Researcher: The target is an ATPase from Eubacteriales, possibly just one domain of it, with this sequence: MIKNNSKSQDEFYNYILQYLNKYVEVYTYFSNNLLYGKVIEVTPFYITISNEHTIKNSSSNSEISTFYLPLNSIISIKKL

The starting binder is a nanobody of 126 residues: QVQLVESGGGSVQAGGSLRLSCAASGNTRNVRKLGWFRQAPGKEREGVAALNKVLDSTYYADSVKGRFTVSLDNAKNTVYLQMNSLKPEDTALYYCAASDIVTITGNLPRSRYQYWGQGTQVTVSA

The two are predicted to dock like this:
């Protein structure tokens, strides 16, 4: 991650746009666990990741979890 | 700060065509989505057409699909709305809008746009 005031944040915003509509693995500094999901929204300040999983006792039911990750909280992001 | 200026509005008979232009200026480097909206008297502002620069995709309201085309001239920072086969119900004040928020869905809701022009009037007579 490039670290320069507002210039560094603009550079990362432009970089992270490539992940829009892609499945990713994300590591953030405020979570010790890897996060998985599809990038469904990108802003200059955060990204939104959506993860769909199957609800127990039904093969036709699913649940969507949504995570809002500030850009400056992202340690690494990788396309799956 | 992004400034948007619409032009090309006017009066036309049903079946006619108009081409709207929207020039974007100012701090436009993070503008990733551009849209056209319209508001008829007594109605809410509705999304008409949108262009997502990141996904290289266009979106249209069902009421204009096949008749309207949105396009972008990157060199001029200008988005266009070509309106063909115009109908009296297309009469409205047309707004250009821009956003630095990019989503895979929801490209027409007005809540997704931060920058707005002052509008240009389109009047279609029977």
């Amino acid at each position: 991650m490039i670290k320069n005031n507002s210039k560094s944040q603009d550079e990362f915003y432009n970089y992270i746009l490539q992940y829009l509509n892609k499945y990713v693995e994300v590591y953030t500094y405020f979570s010790n666990n890897l996060l998985y999901g599809k990038v469904i929204e990108v802003t200059p300040f955060y990204i939104t990741i959506s993860n769909e999983h199957t609800i127990k006792n039904s093969s036709s039911n699913s649940e969507i979890s949504t995570f809002y990750l500030p850009l400056n909280s992202i340690i690494s992001i990788k396309k799956l | 700060q992004v400034q948007l200026v619409e032009s090309g509005g006017g009066s036309v008979q049903a079946g006619g065509s108009l081409r709207l232009s929207c020039a974007a200026s100012g701090n436009t480097r993070n503008v990733r989505k551009l849209g056209w909206f319209r508001q008829a008297p007594g109605k809410e502002r509705e999304g008409v057409a949108a262009l997502n620069k990141v996904l290289d995709s266009t979106y249209y309201a069902d009421s204009v699909k096949g008749r309207f085309t949105v396009s972008l001239d990157n060199a001029k920072n200008t988005v266009y709305l070509q309106m063909n086969s115009l109908k009296p119900e297309d009469t409205a004040l047309y707004y250009c809008a821009a956003s630095d928020i990019v989503t895979i869905t929801g490209n027409l809701p007005r809540s997704r746009y931060q920058y707005w022009g002052q509008g240009t009037q389109v009047t279609v007579s029977a």

Where does it sit?

Modeller: On a site combining a helical face, including target Asp10, Tyr13, Asn14 and Leu17, with a strand running from Lys38 to Thr43. Target Leu20, Asn21 and Pro44 complete it. Numbering is sequential along each chain and follows no antibody scheme. All structures and outcomes here are computed predictions, not measurements.

Researcher: Take the best design so far as the parent each time. Which way does predicted affinity move with V102F?

Modeller: Downward, so the starting design remains the parent. Binder Val102, in CDR3, rests against target Leu20 and forms a backbone hydrogen bond with target Val42. With phenylalanine, the nanobody cannot be placed reliably. The ring may be too bulky to let the two backbones pair.

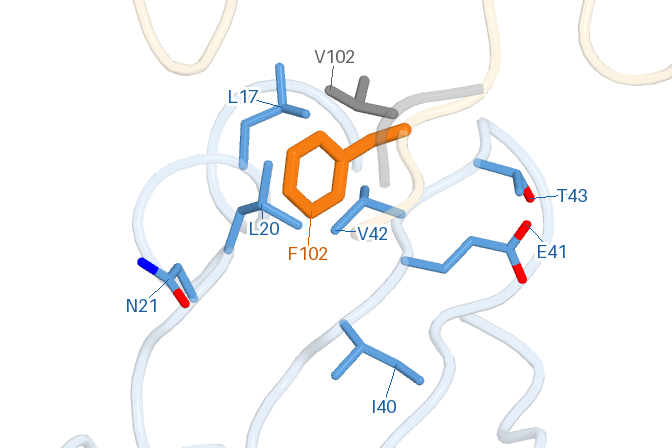
V102F laid onto the parent's pose, with the old side chain gray, the new one orange and target residues, including Leu20 and Val42, blue. Throughout, dashed lines are the polar contacts of just the one model drawn; a bond that most other predictions lack is treated as absent in the text.

Researcher: Compare D100F+I101S with the parent: which is predicted to bind more tightly?

Modeller: The double mutant, which becomes the parent. Binder Phe100 keeps the aspartate's backbone hydrogen bond to target Tyr13 and its contact with Pro44. Binder Ser101 still touches target Thr43 but gives up the isoleucine's contact with Glu41, and binder Arg32 gains a hydrogen bond to target Tyr13. An aromatic ring plausibly suits a proline surface better than a carboxylate does, though neither mutation can be credited alone.

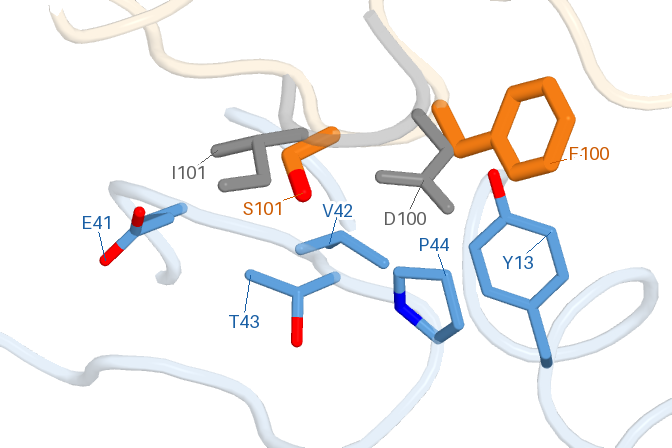
D100F+I101S beside target Tyr13, Glu41, Thr43 and Pro44.

Researcher: Is I104F tolerated without loss of predicted affinity?

Modeller: No, the predicted loss is large, and the parent stays. Binder Ile104 nestles among target Leu20, Asn21 and Ile40, pairing its backbone with that of Ile40. The phenylalanine design has no dependable binding mode, which suggests that this space cannot take a broad, rigid ring.

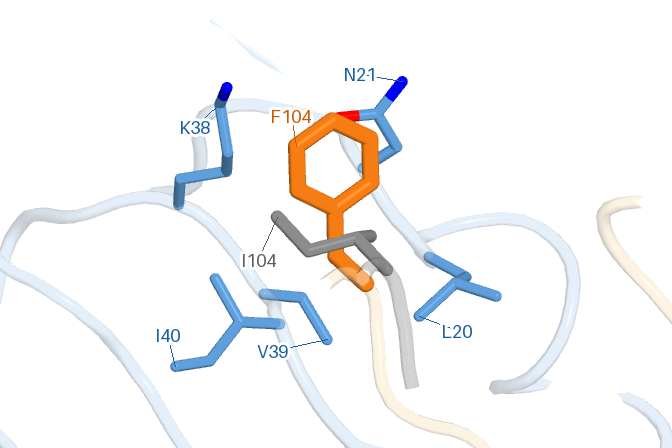
I104F among target Leu20, Asn21 and Ile40.

Researcher: Would F100I make a stronger or a weaker candidate?

Modeller: Much weaker, by prediction, so Phe100 is kept. Its backbone bonds to target Tyr13 and it leans on target Pro44, whereas isoleucine leaves the whole placement uncertain. Aspartate and phenylalanine both fit here, so hydrophobicity alone is unlikely to be the requirement. Isoleucine's branching next to the backbone may be the trouble.

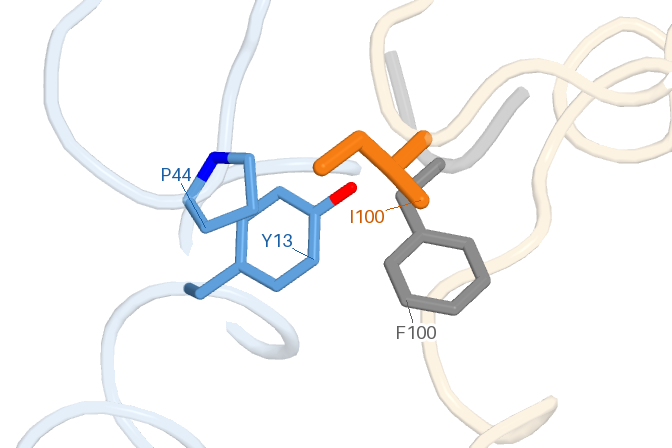
F100I with target Tyr13 and Pro44.

Researcher: In which direction does R32Q move the computed affinity?

Modeller: Upward, and this design becomes the parent. In CDR1, binder Arg32 hydrogen-bonds to target Tyr13 and Asn14 and lies against Tyr13 and Leu17. Glutamine keeps all of that except the Asn14 bond, while binder Asn30 gains a backbone hydrogen bond to target Tyr13. A shorter, neutral side chain may let the loop settle better against the helix.

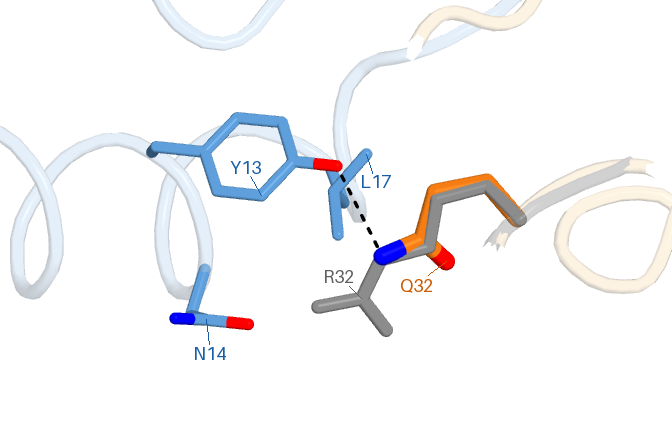
R32Q facing target Tyr13, Asn14 and Leu17.

Researcher: Between V54I+S101I and the parent, which is modelled as the tighter binder?

Modeller: The parent, so neither mutation is kept. Binder position 54 still meets target Leu17 and Leu20, and position 101 still meets target Thr43. Binder Val102 adds contact with target Val42, but binder Asn30 and Gln32 lose their hydrogen bonds to target Tyr13. Extra bulk may shift CDR1 on the helix, and either mutation could be responsible.

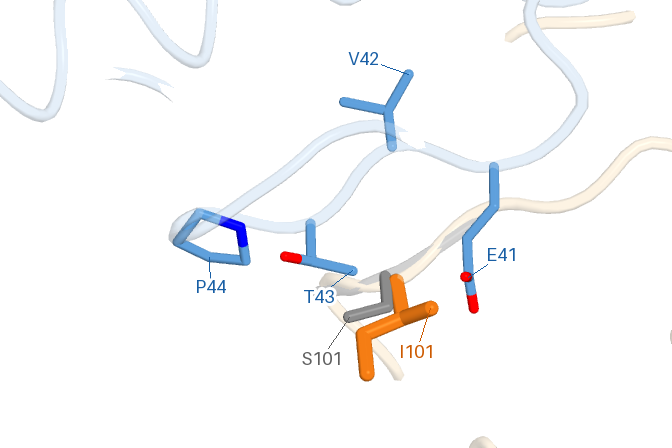
S101I next to target Glu41, Val42, Thr43 and Pro44.

Researcher: Does the predicted affinity survive N30L?

Modeller: No, it is predicted to fall sharply, and the parent stands. Binder Asn30 hydrogen-bonds to target Asp10, besides touching Tyr13 and making a backbone bond with it. Leucine yields no trustworthy complex. It is similar in size, but its side chain cannot hydrogen-bond, so the polar amide probably matters.

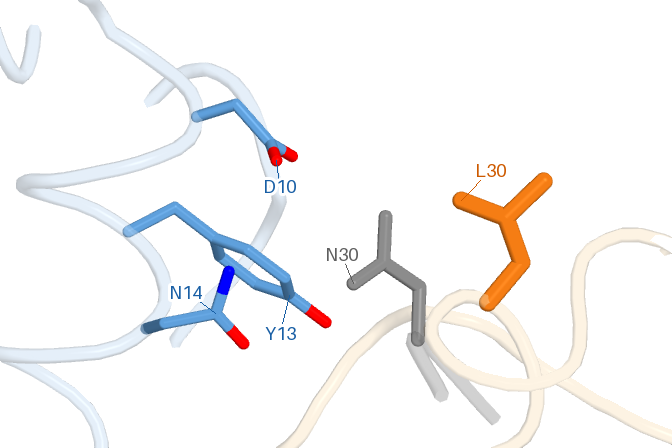
N30L laid onto the parent's pose, near target Asp10, Tyr13 and Asn14.

Researcher: Is N30D a stronger or a weaker prospect for binding?

Modeller: Weaker in the predictions, so Asn30 stays. The aspartate still lies against target Tyr13, but the hydrogen bonds to Tyr13 and Asp10 disappear. It puts a negative charge beside target Asp10, probably replacing a favorable interaction with repulsion despite having nearly the same shape.

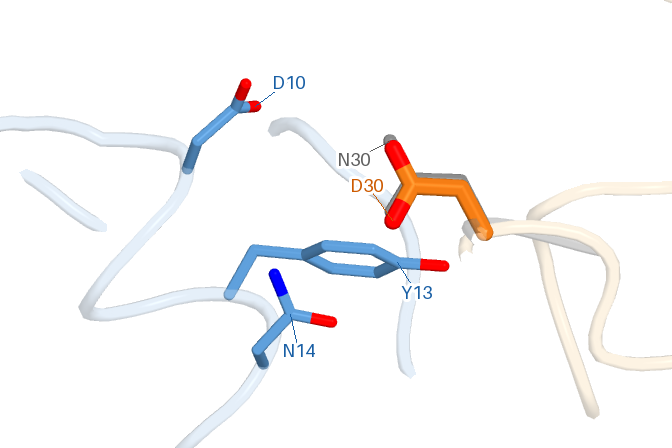
N30D alongside target Asp10, Tyr13 and Asn14.

Researcher: Where does the expected affinity go with S57K?

Modeller: Essentially nowhere, and the parent is retained. Neither serine nor lysine at this CDR2 position makes lasting contact with the target, so the added charge presumably has no partner within reach.

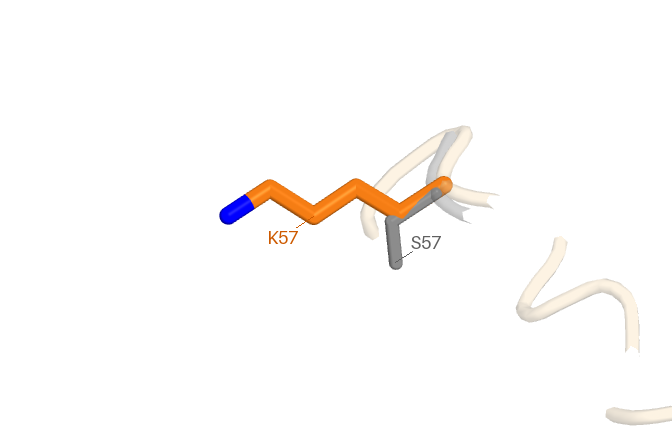
S57K, with no target residue close enough to be drawn.

Researcher: Set R112F against the parent: which has the higher predicted affinity?

Modeller: Neither; they look equivalent, and Arg112 stays. This binder arginine forms a salt bridge with target Glu41 in the starting design, but only grazes it in the current parent. Phenylalanine makes no consistent contact, and there is apparently little left to lose.

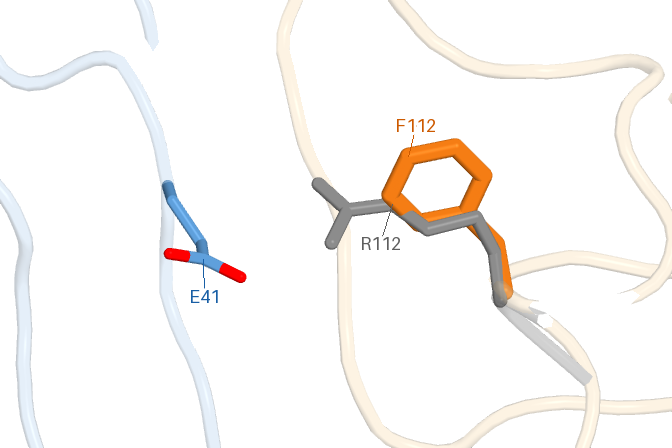
R112F shown with target Glu41.

Researcher: Can the binder take I104G without losing predicted affinity?

Modeller: No, the computed drop is steep, and the mutation is discarded. Glycine removes the side chain that sits among target Leu20, Asn21 and Ile40, and no convincing arrangement emerges. It probably leaves a gap and loosens the backbone that pairs with Ile40. Taken with I104F, this suggests a narrow size preference.

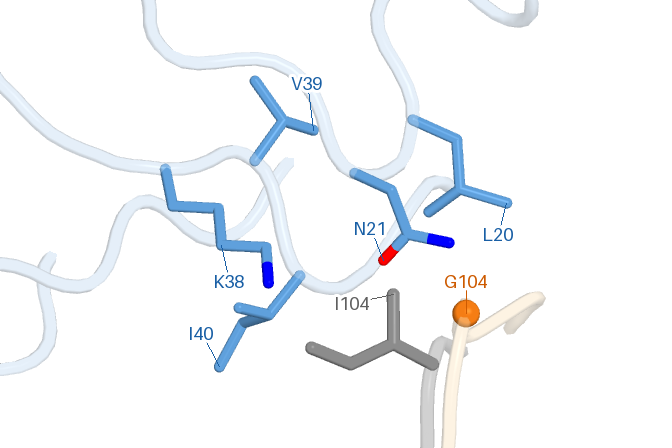
I104G near target Leu20, Asn21 and Ile40.

Researcher: Would L55I strengthen or weaken the candidate?

Modeller: It is predicted to weaken it, so Leu55 remains. Both side chains touch target Leu20 from CDR2, and the contacts do not explain the difference. The two are isomers, so the cause could be shape.

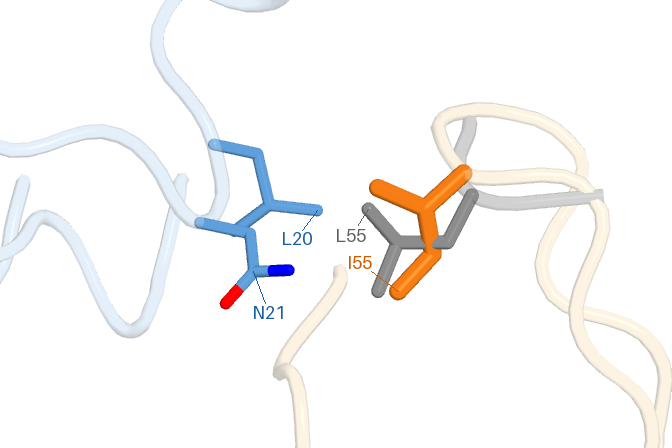
L55I beside target Leu20 and Asn21.

Researcher: Which way does N30W+I104W shift the modelled affinity?

Modeller: Far downward, leaving the parent unchanged. Binder Asn30 normally engages target Asp10 and Tyr13, and binder Ile104 engages target Leu20, Asn21 and Ile40. With both tryptophans, the nanobody's position is unresolved. Crowding or lost hydrogen bonding would fit the earlier designs, but the two effects cannot be separated.

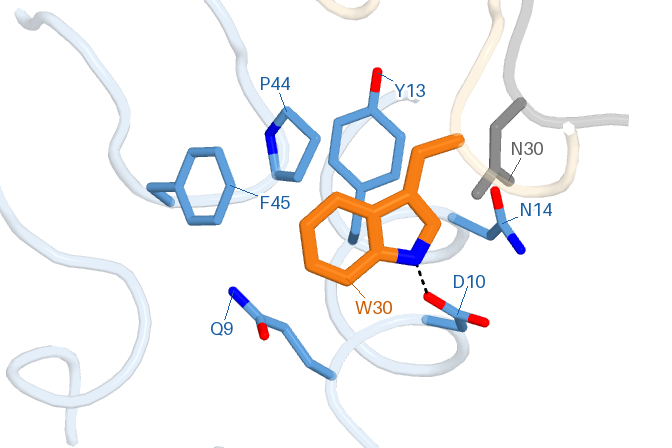
N30W with target residues including Asp10, Tyr13 and Pro44.

Researcher: Which is expected to bind more tightly, T103S or the parent?

Modeller: T103S, which becomes the parent. Threonine and serine both lie against target Glu41, so the contacts offer no explanation. Binder position 103 falls between Val102 and Ile104, whose backbones pair with the target strand, and removing a methyl group might ease that pairing.

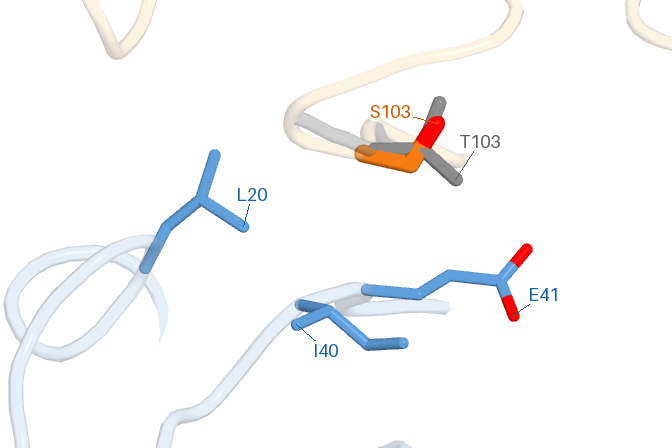
T103S near target Leu20, Ile40 and Glu41.

Researcher: Is R29S+I104V tolerated?

Modeller: Yes, with predicted affinity about unchanged, though it is not carried forward. Binder Arg29 has a salt bridge to target Asp10, whereas serine makes no persistent contact. Binder Val104 preserves the isoleucine's contacts with target Leu20, Asn21 and Ile40, backbone bond included. The salt bridge may be dispensable and valine adequate, but opposing effects could also cancel.

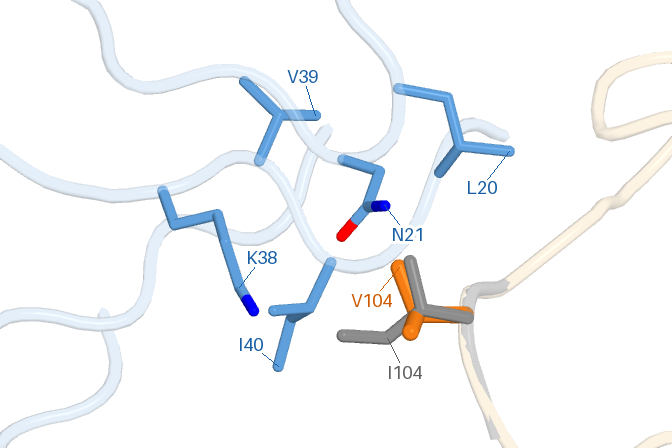
I104V among target Leu20, Asn21 and Ile40.

Researcher: Does N52W give a stronger or a weaker candidate?

Modeller: A far weaker one, as modelled, so the parent holds. Binder Asn52 only brushes target Leu20, yet with tryptophan no reliable complex is found. A position that contributes little contact may still lack room for a large ring.

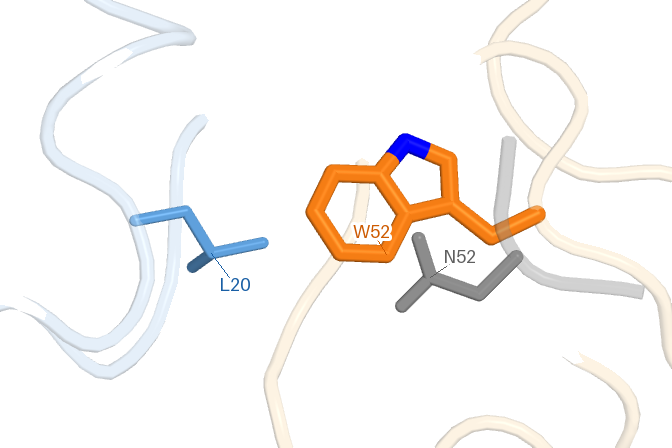
N52W next to target Leu20.

Researcher: Which design comes out best overall?

Modeller: The one carrying R32Q+D100F+I101S+T103S. It is predicted to bind far better than the start, with moderate confidence in its interface. Its sequence is: QVQLVESGGGSVQAGGSLRLSCAASGNTRNVQKLGWFRQAPGKEREGVAALNKVLDSTYYADSVKGRFTVSLDNAKNTVYLQMNSLKPEDTALYYCAASFSVSITGNLPRSRYQYWGQGTQVTVSA

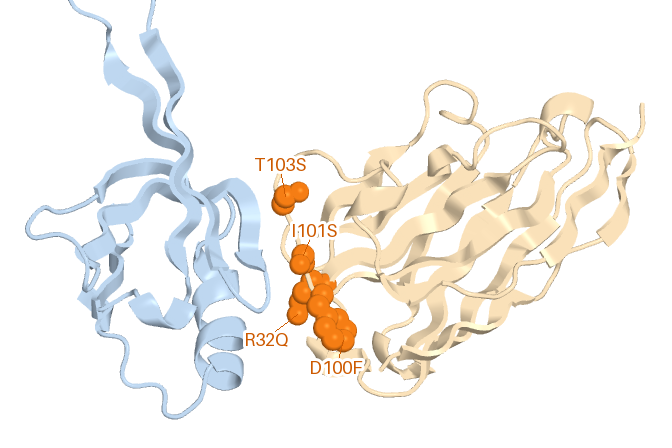
The final complex, with the target pale blue, the binder pale orange and the side chains of R32Q+D100F+I101S+T103S as orange spheres.

Researcher: What does this target want from a binder?

Modeller: The predictions favor a CDR3 whose backbone pairs with target Ile40 and Val42, with branched aliphatic side chains against target Leu20. That means valine at binder position 102 and isoleucine, or perhaps valine, at 104, with serine between them. Binder Phe100 and Ser101 are favored as a pair over target Pro44 and Thr43, while binder Val54 and Leu55 cover the hydrophobic patch at target Leu17 and Leu20.

Along the helix, they favor neutral amides: binder Asn30 and Gln32 hydrogen-bond to target Tyr13, and Asn30 also to target Asp10. Binder positions 57 and 112 look permissive, on limited evidence. The binder changes to avoid, as predicted, are aromatic rings at 52, 102 or 104, glycine at 104, isoleucine at 55 or 100, and leucine or a negative charge at 30.